Q: The target is an acyl-CoA thioesterase from Microbacteriaceae, possibly just one domain of it: MARAHVEIELRWGDQDAYGHINNVAFARYLEEARVRLFWLGTAREQTGLEGYFRSDDPAGPKMLVAAQHIEFLRVLEYSEHPITIAMWIGKLGGSSIEVHYEVIDGSTTAENGEARVVARAITTVVIVNGETMQPQRLDSEGRKIAKQWSDDPLKLGR

The starting minibinder is: SKSPVSYNTMLLFHVRMVDAFDEAAAKGKPLTRKDMEDQVKDFFKDDKEAYDFVYDIFFGLAGGKEFDPATDEDKFWDFLSAVFDKVMNQ

Computed backbone of the complex, before any changes:
Amino acid sequence: MARAHVEIELRWGDQDAYGHINNVAFARYLEEARVRLFWLGTAREQTGLEGYFRSDDPAGPKMLVAAQHIEFLRVLEYSEHPITIAMWIGKLGGSSIEVHYEVIDGSTTAENGEARVVARAITTVVIVNGETMQPQRLDSEGRKIAKQWSDDPLKLGR
Amino acid sequence: SKSPVSYNTMLLFHVRMVDAFDEAAAKGKPLTRKDMEDQVKDFFKDDKEAYDFVYDIFFGLAGGKEFDPATDEDKFWDFLSAVFDKVMNQ
């Protein structure tokens, strides 16, 4: 079981008037992490899903986001240091993947000396046929790759 | 109501139904008509036309009873495909 990690630079323009990263920006950070790990293959870890979802077959499997939940645990202040997003599959369904995230502020350490998790999230991704856009089974190849990046689910809202 | 069901709603319905089928399979139990009706009510609410065609497709493929995960997996996926096609191609 493994969690993948993406470092994402904060933008100056993401701040609100108090110097805190605006809540809306977090959705963009989550998307960037997903794109780097599952589509572009530009993250440090190579998940294998980027090859699976970027096939040359127009009818090949595609990802669509159907839902997303974000919990904001701590204020994130602007910093020149990148944040780290830990990302993994918390639930592997028949035609869907739940992507789970921890957003980590690497510029500081929490008071107890542990990593400072500022947000947690879950994105529900549905696997669709690229030609029909109809949901379809995650086949054995995709399931095998996805299992390598599976770990215990987050429990949002307790 | 004559409001069309959104594509996103159909994606979530599909996820929910597959989850229910997999849960039934893990418990060694069928996915029953009541299980299906609960999901249809949750996602289609007041859309009587949607109820009618979902139920008709279910009856045609499951005989008005249930999907047995041990034998009916392909029928269940045919049911989901037929419902999706019907809703999105109305």
């Amino acid at each position: 079981m493994a969690r993948a990690h993406v470092e994402i630079e904060l933008r100056w323009g993401d701040q609100d008037a108090y110097g805190h990263i605006n809540n809306v920006a977090f959705a963009r950070y989550l998307e960037e992490a997903r794109v780097r790990l599952f589509w572009l293959g530009t993250a440090r870890e190579q998940t294998g899903l980027e090859g699976y979802f970027r096939s040359d077959d127009p009818a090949g499997p595609k990802m669509l986001v159907a839902a997303q939940h974000i919990e904001f645990l701590r204020v994130l202040e602007y910093s020149e240091h990148p944040i780290t997003i830990a990302m993994w599959i918390g639930k592997l369904g028949g035609s869907s993947i739940e992507v789970h995230y921890e957003v980590i502020d690497g510029s500081t350490t929490a008071e107890n000396g542990e990593a400072r998790v500022v947000a947690r999230a879950i994105t529900t991704v549905v696997i669709v046929n690229g030609e029909t856009m109809q949901p379809q089974r995650l086949d054995s190849e995709g399931r095998k790759i996805a299992k390598q990046w599976s770990d215990d689910p987050l429990k949002l809202g307790r | 109501s004559k409001s069309p069901v959104s594509y996103n709603t159909m994606l979530l319905f599909h996820v929910r139904m597959v989850d229910a089928f997999d849960e039934a399979a893990a418990k060694g139990k069928p996915l029953t008509r009541k299980d299906m009706e609960d999901q249809v009510k949750d996602f289609f609410k007041d859309d009587k036309e949607a109820y009618d065609f979902v139920y008709d497709i279910f009856f045609g493929l499951a005989g008005g009873k249930e999907f047995d995960p041990a034998t009916d997996e392909d029928k269940f996926w045919d049911f989901l495909s037929a419902v999706f096609d019907k809703v999105m191609n109305q």

A: All structures and effects here are computed, and none has experimental confirmation.

Q: What is the verdict on D19N with I57A?

A: Neutral; predicted binding is flat, so the parent sequence stays. On binder helix 1, Asp19 forms a salt bridge with target Lys91, while uncharged Asn19 hydrogen-bonds to the backbone of target Gly94, perhaps compensating. Position 57, on helix 3, has no lasting target contact either way.

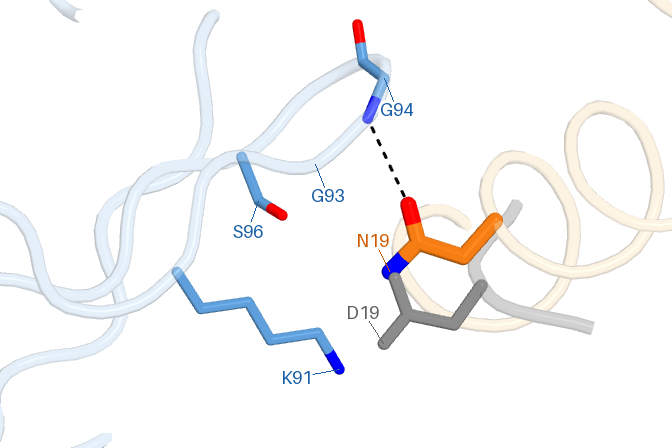
D19N near target Lys91 and Gly94, with the old side chain gray, the new one orange and target residues blue. These views use one predicted model apiece and draw its polar contacts as dashes; the description keeps to bonds found in a majority of the models.

Q: Does D85S tighten or loosen the complex?

A: Neither; the modelled complex is about as tight. On binder helix 4, both Asp85 and Ser85 only graze target Gln134, so there seems little to lose.

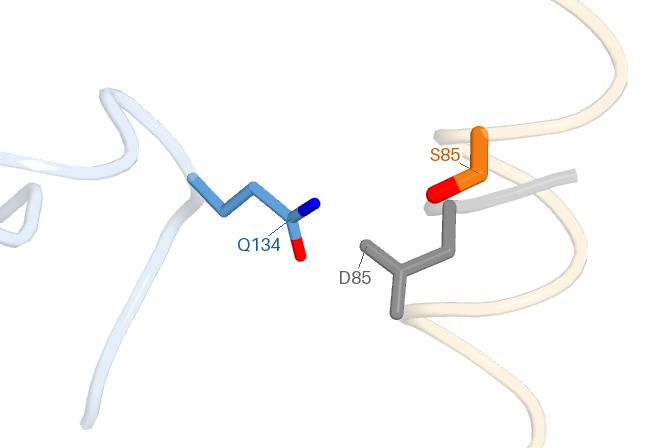
D85S beside target Gln134.

Q: What happens to binding with Y7W?

A: It is predicted to stay put. The binder's Tyr7, on helix 1, rests against target Leu64 and Met133 and hydrogen-bonds to the Met133 backbone. Tryptophan keeps only the Leu64 contact, which may be enough.

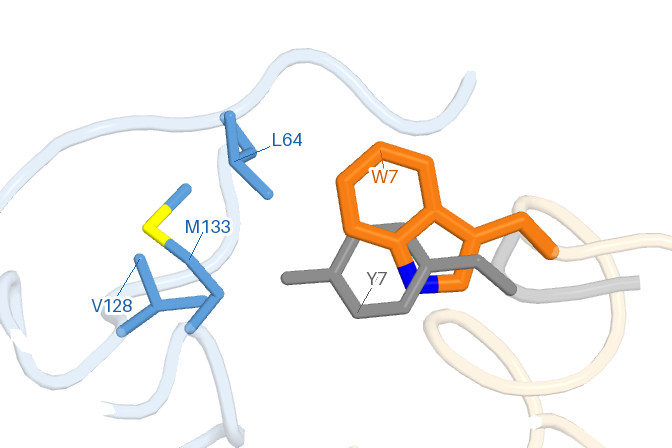
Y7W with target Leu64, Val128 and Met133.

Q: Do L12F and F84Y together make a better or worse binder?

A: Neither; it is predicted to be comparable. On helix 1, Leu12 touches target Ala66, and the larger phenylalanine also reaches Ala67 and Thr124. On helix 4, Phe84 lies against target Gln134 and Pro135, while tyrosine keeps only Gln134. Gain and loss may cancel, but neither swap appears alone.

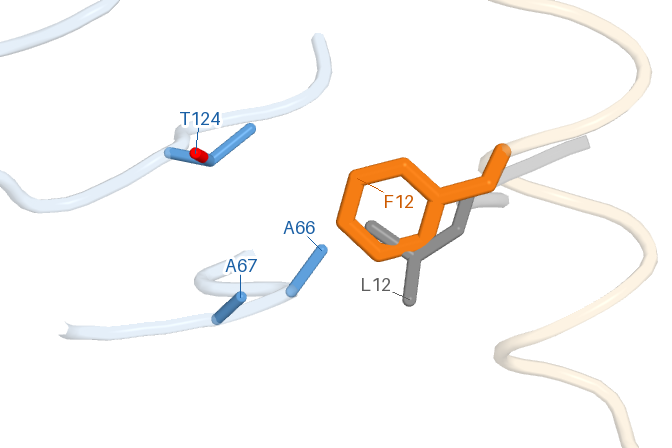
L12F with target Ala66, Ala67 and Thr124.

Q: What does V15T do to affinity?

A: Nothing meaningful; computed affinity holds steady. Val15, on helix 1, meets target Ser96, and threonine adds Ser95 and Val126. This partly polar patch seems to accept either of these similarly sized side chains.

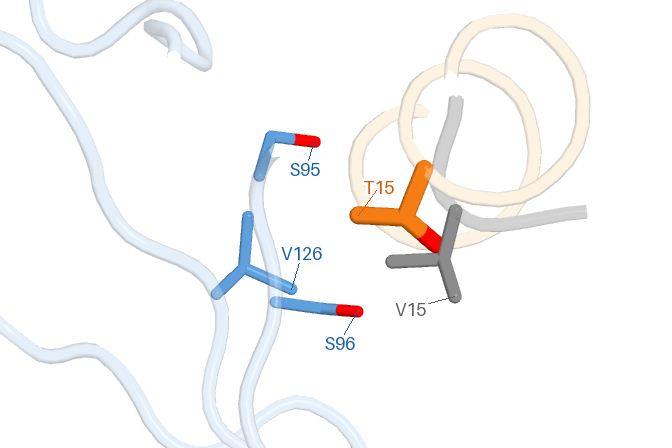
V15T with target Ser95, Ser96 and Val126.

Q: How would you judge L11M?

A: Neutral; predicted binding is level. Leu11, on helix 1, nestles among target Leu64, Ala66, Val126 and Pro135. Methionine retains only the last two, but being flexible and hydrophobic, it plausibly still suits this nonpolar patch.

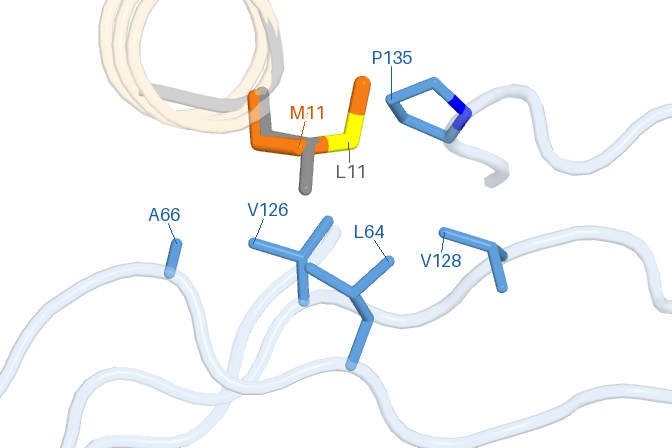
L11M among target Leu64, Ala66, Val126 and Pro135.

Q: Is the complex tighter or looser with L12P?

A: Looser in the model, so the swap is dropped. Proline loses Leu12's contact with target Ala66, and the binder's Asn8 lets go of Ala66 too. Lacking a backbone NH, proline probably distorts helix 1, whereas phenylalanine here was tolerated.

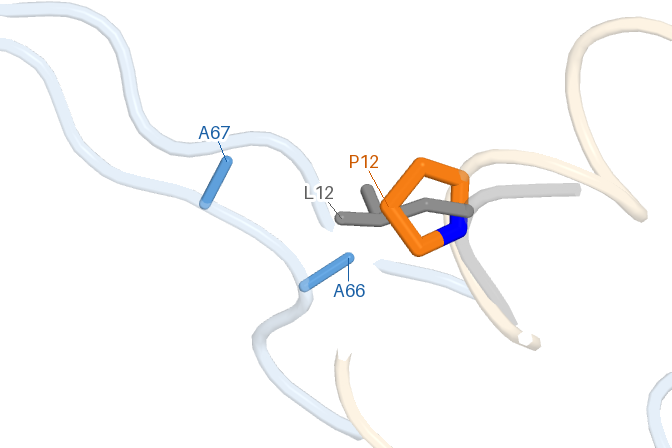
L12P near target Ala66 and Ala67.

Q: What becomes of binding with L11I and D19S?

A: It is predicted to fall sharply, and both swaps are discarded. Ile11 keeps target Leu64, Val126 and Pro135 but loses Ala66, as do the binder's Asn8 and Leu12. Ser19 only brushes target Lys91, ending the salt bridge. Isoleucine's branching near the backbone may unseat the helix, but the blame cannot be divided between the swaps.

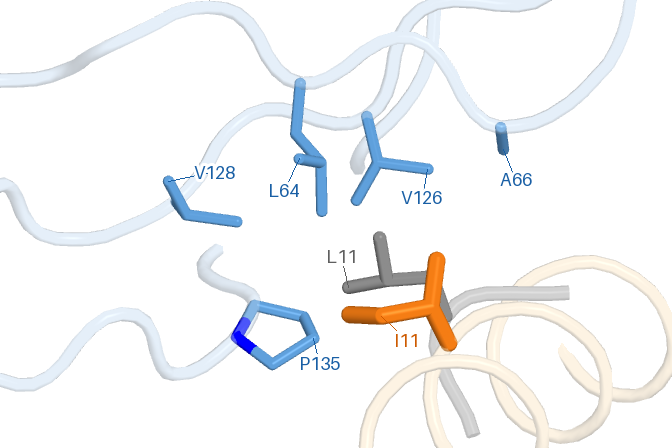
L11I among target Leu64, Ala66, Val126 and Pro135.

Q: Is the D85Q variant a better or worse binder?

A: Neither, by prediction. Where Asp85 hardly reaches target Gln134, the longer glutamine lies against it and forms a hydrogen bond. That may gain little because water competes for such bonds.

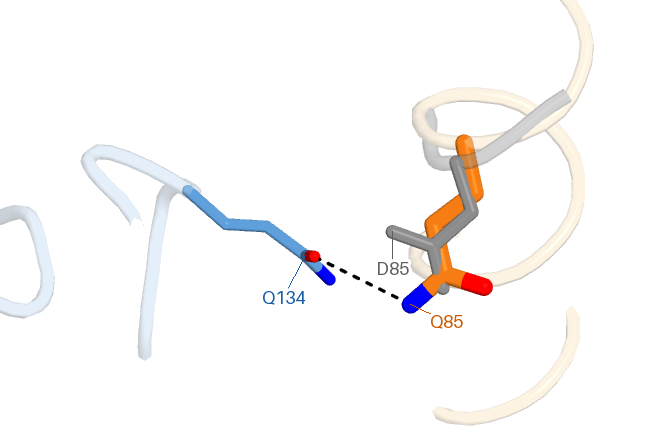
D85Q beside target Gln134.

Q: How do F84W and D85T affect affinity?

A: Predicted affinity holds steady. Trp84 covers target Gln134 and Pro135 as Phe84 does, while Thr85 gives up a marginal touch on Gln134. Position 84 appears to accept various aromatic rings. The parent sequence is still the starting one.

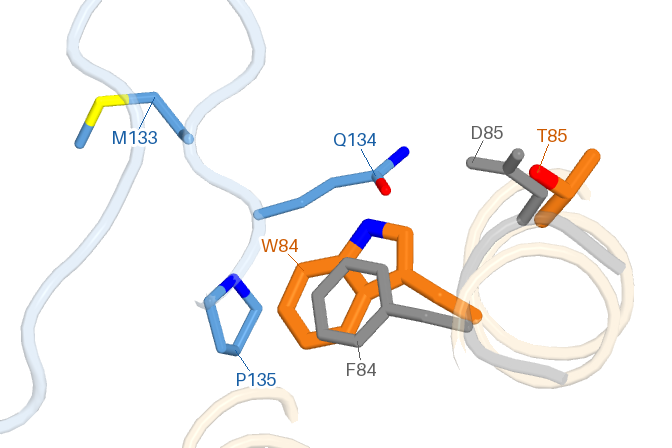
F84W and D85T near target Met133, Gln134 and Pro135.

Q: What is your verdict on D19R?

A: Unfavourable; predicted binding goes down, and Asp19 stays. Arginine replaces the salt bridge to target Lys91 with a positive charge close to that positive lysine. Since neutral asparagine was tolerated, repulsion is a likelier cause than the missing bridge. The binder's Glu73 also loses its bridge to target Arg137.

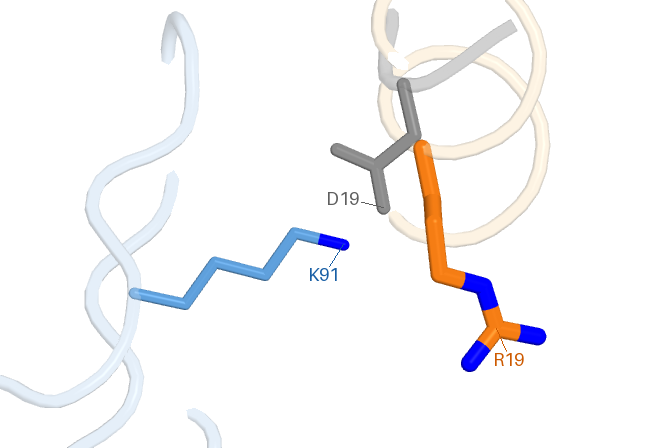
D19R beside target Lys91.

Q: Do V15A and F53I tighten or loosen the complex?

A: They tighten it in the model, and this variant becomes the parent sequence. Val15 presses on target Ser96, whereas alanine only skims Ser95, Ser96 and Val126. Position 53, on helix 3, makes no sustained target contact before or after.

The binder's Leu12 now reaches target Thr124, Asp19 hydrogen-bonds to the Gly94 backbone and Asp22 pairs with Arg137, while some contacts with Ser95 and Asp74's bridge to Arg137 disappear. A smaller residue 15 may let the helix settle differently, but similar shifts occur in neutral steps, and neither swap can be credited alone.

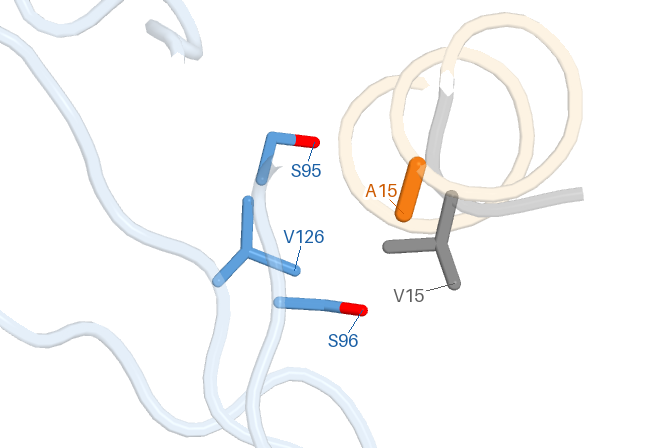
V15A with target Ser95, Ser96 and Val126.

Q: What happens to binding with H14G?

A: It is predicted to rise, so Gly14 joins the parent sequence. His14, on helix 1, leans on target Pro135, while glycine scarcely touches Ser95 and Pro135. Removing the ring may relieve crowding against these target loops, though no new close contact explains the gain.

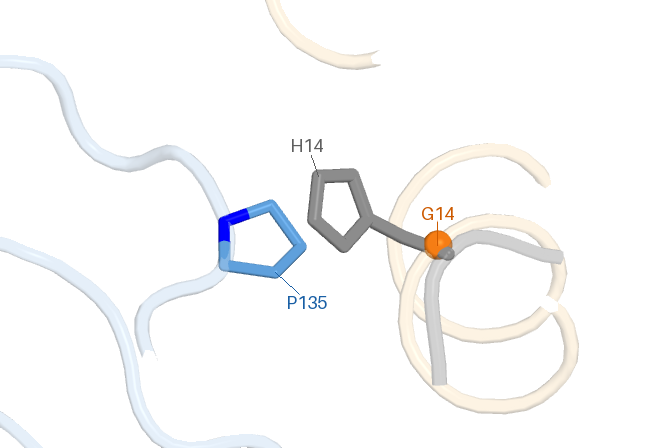
H14G beside target Pro135.

Q: Does A20L make the binder better or worse?

A: Neither; it is predicted to stay comparable and is not kept. Although on helix 1, position 20 does not engage the target as alanine or leucine, so the added bulk presumably has nothing to grip.

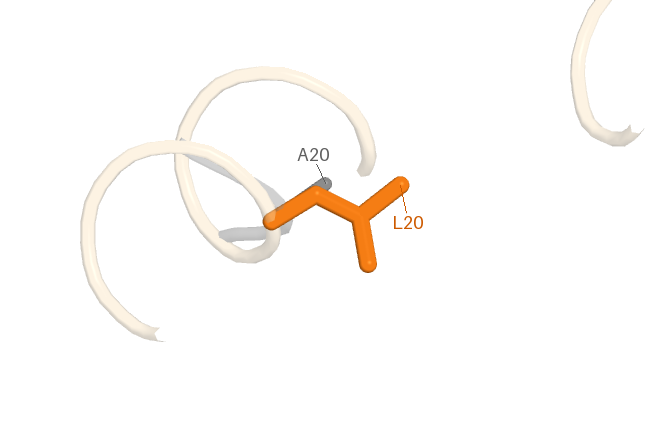
A20L, with no target residue close enough to draw.

Q: What does L11F do to affinity?

A: It lowers predicted affinity, so Leu11 stays. Phenylalanine still meets target Leu64, Val126 and Pro135, but loses leucine's contact with Ala66. The binder's Tyr7 loses its hold on target Leu64 and the Met133 backbone, and Ser81 its hydrogen bond to Gln134. The rigid ring may push neighbouring contacts apart.

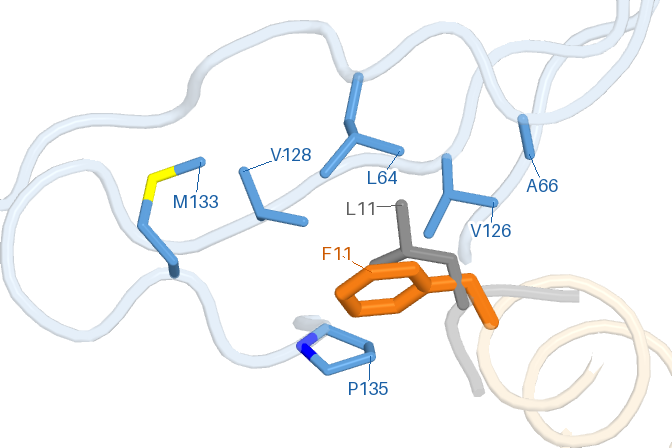
L11F among target Leu64, Ala66, Val126, Met133 and Pro135.

Q: What verdict would you give F58M?

A: Favourable; predicted binding goes up, and Met58 enters the parent sequence. Neither phenylalanine nor methionine holds a target contact at this helix 3 position, so contacts don't explain the result. A change in the binder's internal packing is one possibility.

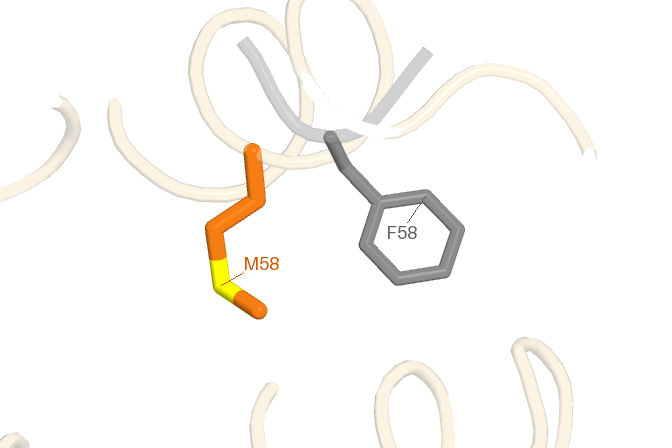
F58M, with no target residue close enough to draw.

Q: Do L11A and E73D tighten or loosen the complex?

A: They loosen the modelled complex and are not kept. Leu11 touches target Leu64, Val126 and Pro135, while alanine reaches only Val126. On helix 4, Glu73 forms a salt bridge with target Arg137, which the shorter aspartate hardly reaches. Either loss of reach could be responsible.

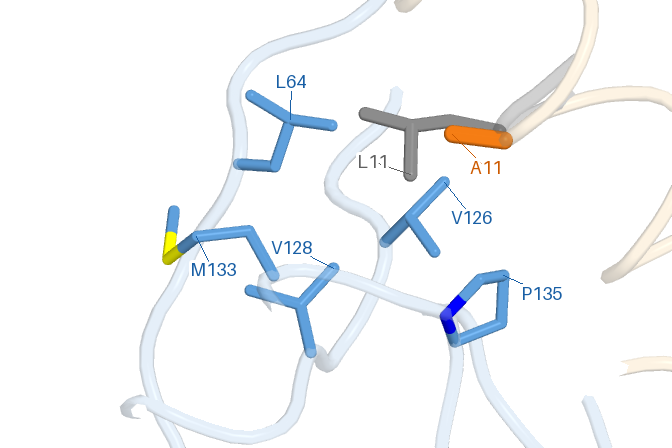
L11A near target Leu64, Val126 and Pro135.

Q: Which design is best overall?

A: The one carrying H14G, V15A, F53I and F58M, which is predicted to bind far better than the start, with a confidently modelled interface: SKSPVSYNTMLLFGARMVDAFDEAAAKGKPLTRKDMEDQVKDFFKDDKEAYDIVYDIMFGLAGGKEFDPATDEDKFWDFLSAVFDKVMNQ

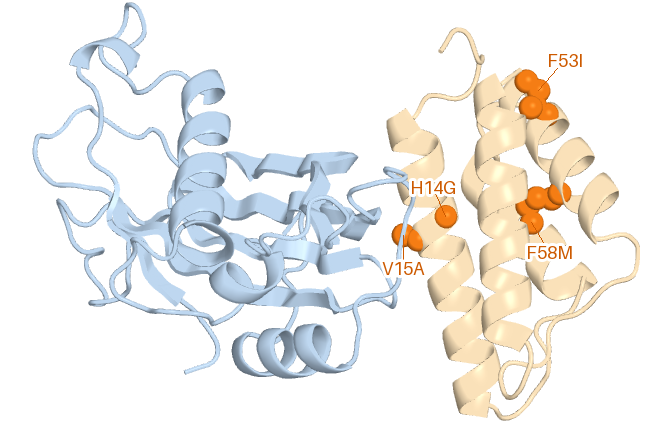
The whole final complex, target pale blue and binder pale orange, with side chains that differ from the start as orange spheres.

Q: What does this target want from a binder?

A: The predictions favour a medium-sized hydrophobic residue at binder position 11, leucine or methionine, facing the patch of target Leu64, Val126 and Pro135. Flanking it are an aromatic at 7 against target Leu64, a hydrophobic residue at 12 against Ala66 and Thr124, and Val18 against Gly94 and Ser95. Small residues are favoured at 14 and possibly 15.

On helix 4, the binder's Trp77 and an aromatic at 84 cover the target loop from Gln134 to Arg137. Asp22 and Glu73 pair with target Arg137, while Ser81 and Asp85 hydrogen-bond to Gln134, though position 85 is permissive. Position 19 suits aspartate or asparagine. Away from the interface, Met58 is favoured, and Ile53 helps or is at least tolerated alongside Ala15.

The predictions argue against proline at 12, phenylalanine at 11 and a positive charge at 19 beside target Lys91. Isoleucine or alanine at 11, serine at 19 and aspartate at 73 are also suspect, though each appears only with another swap.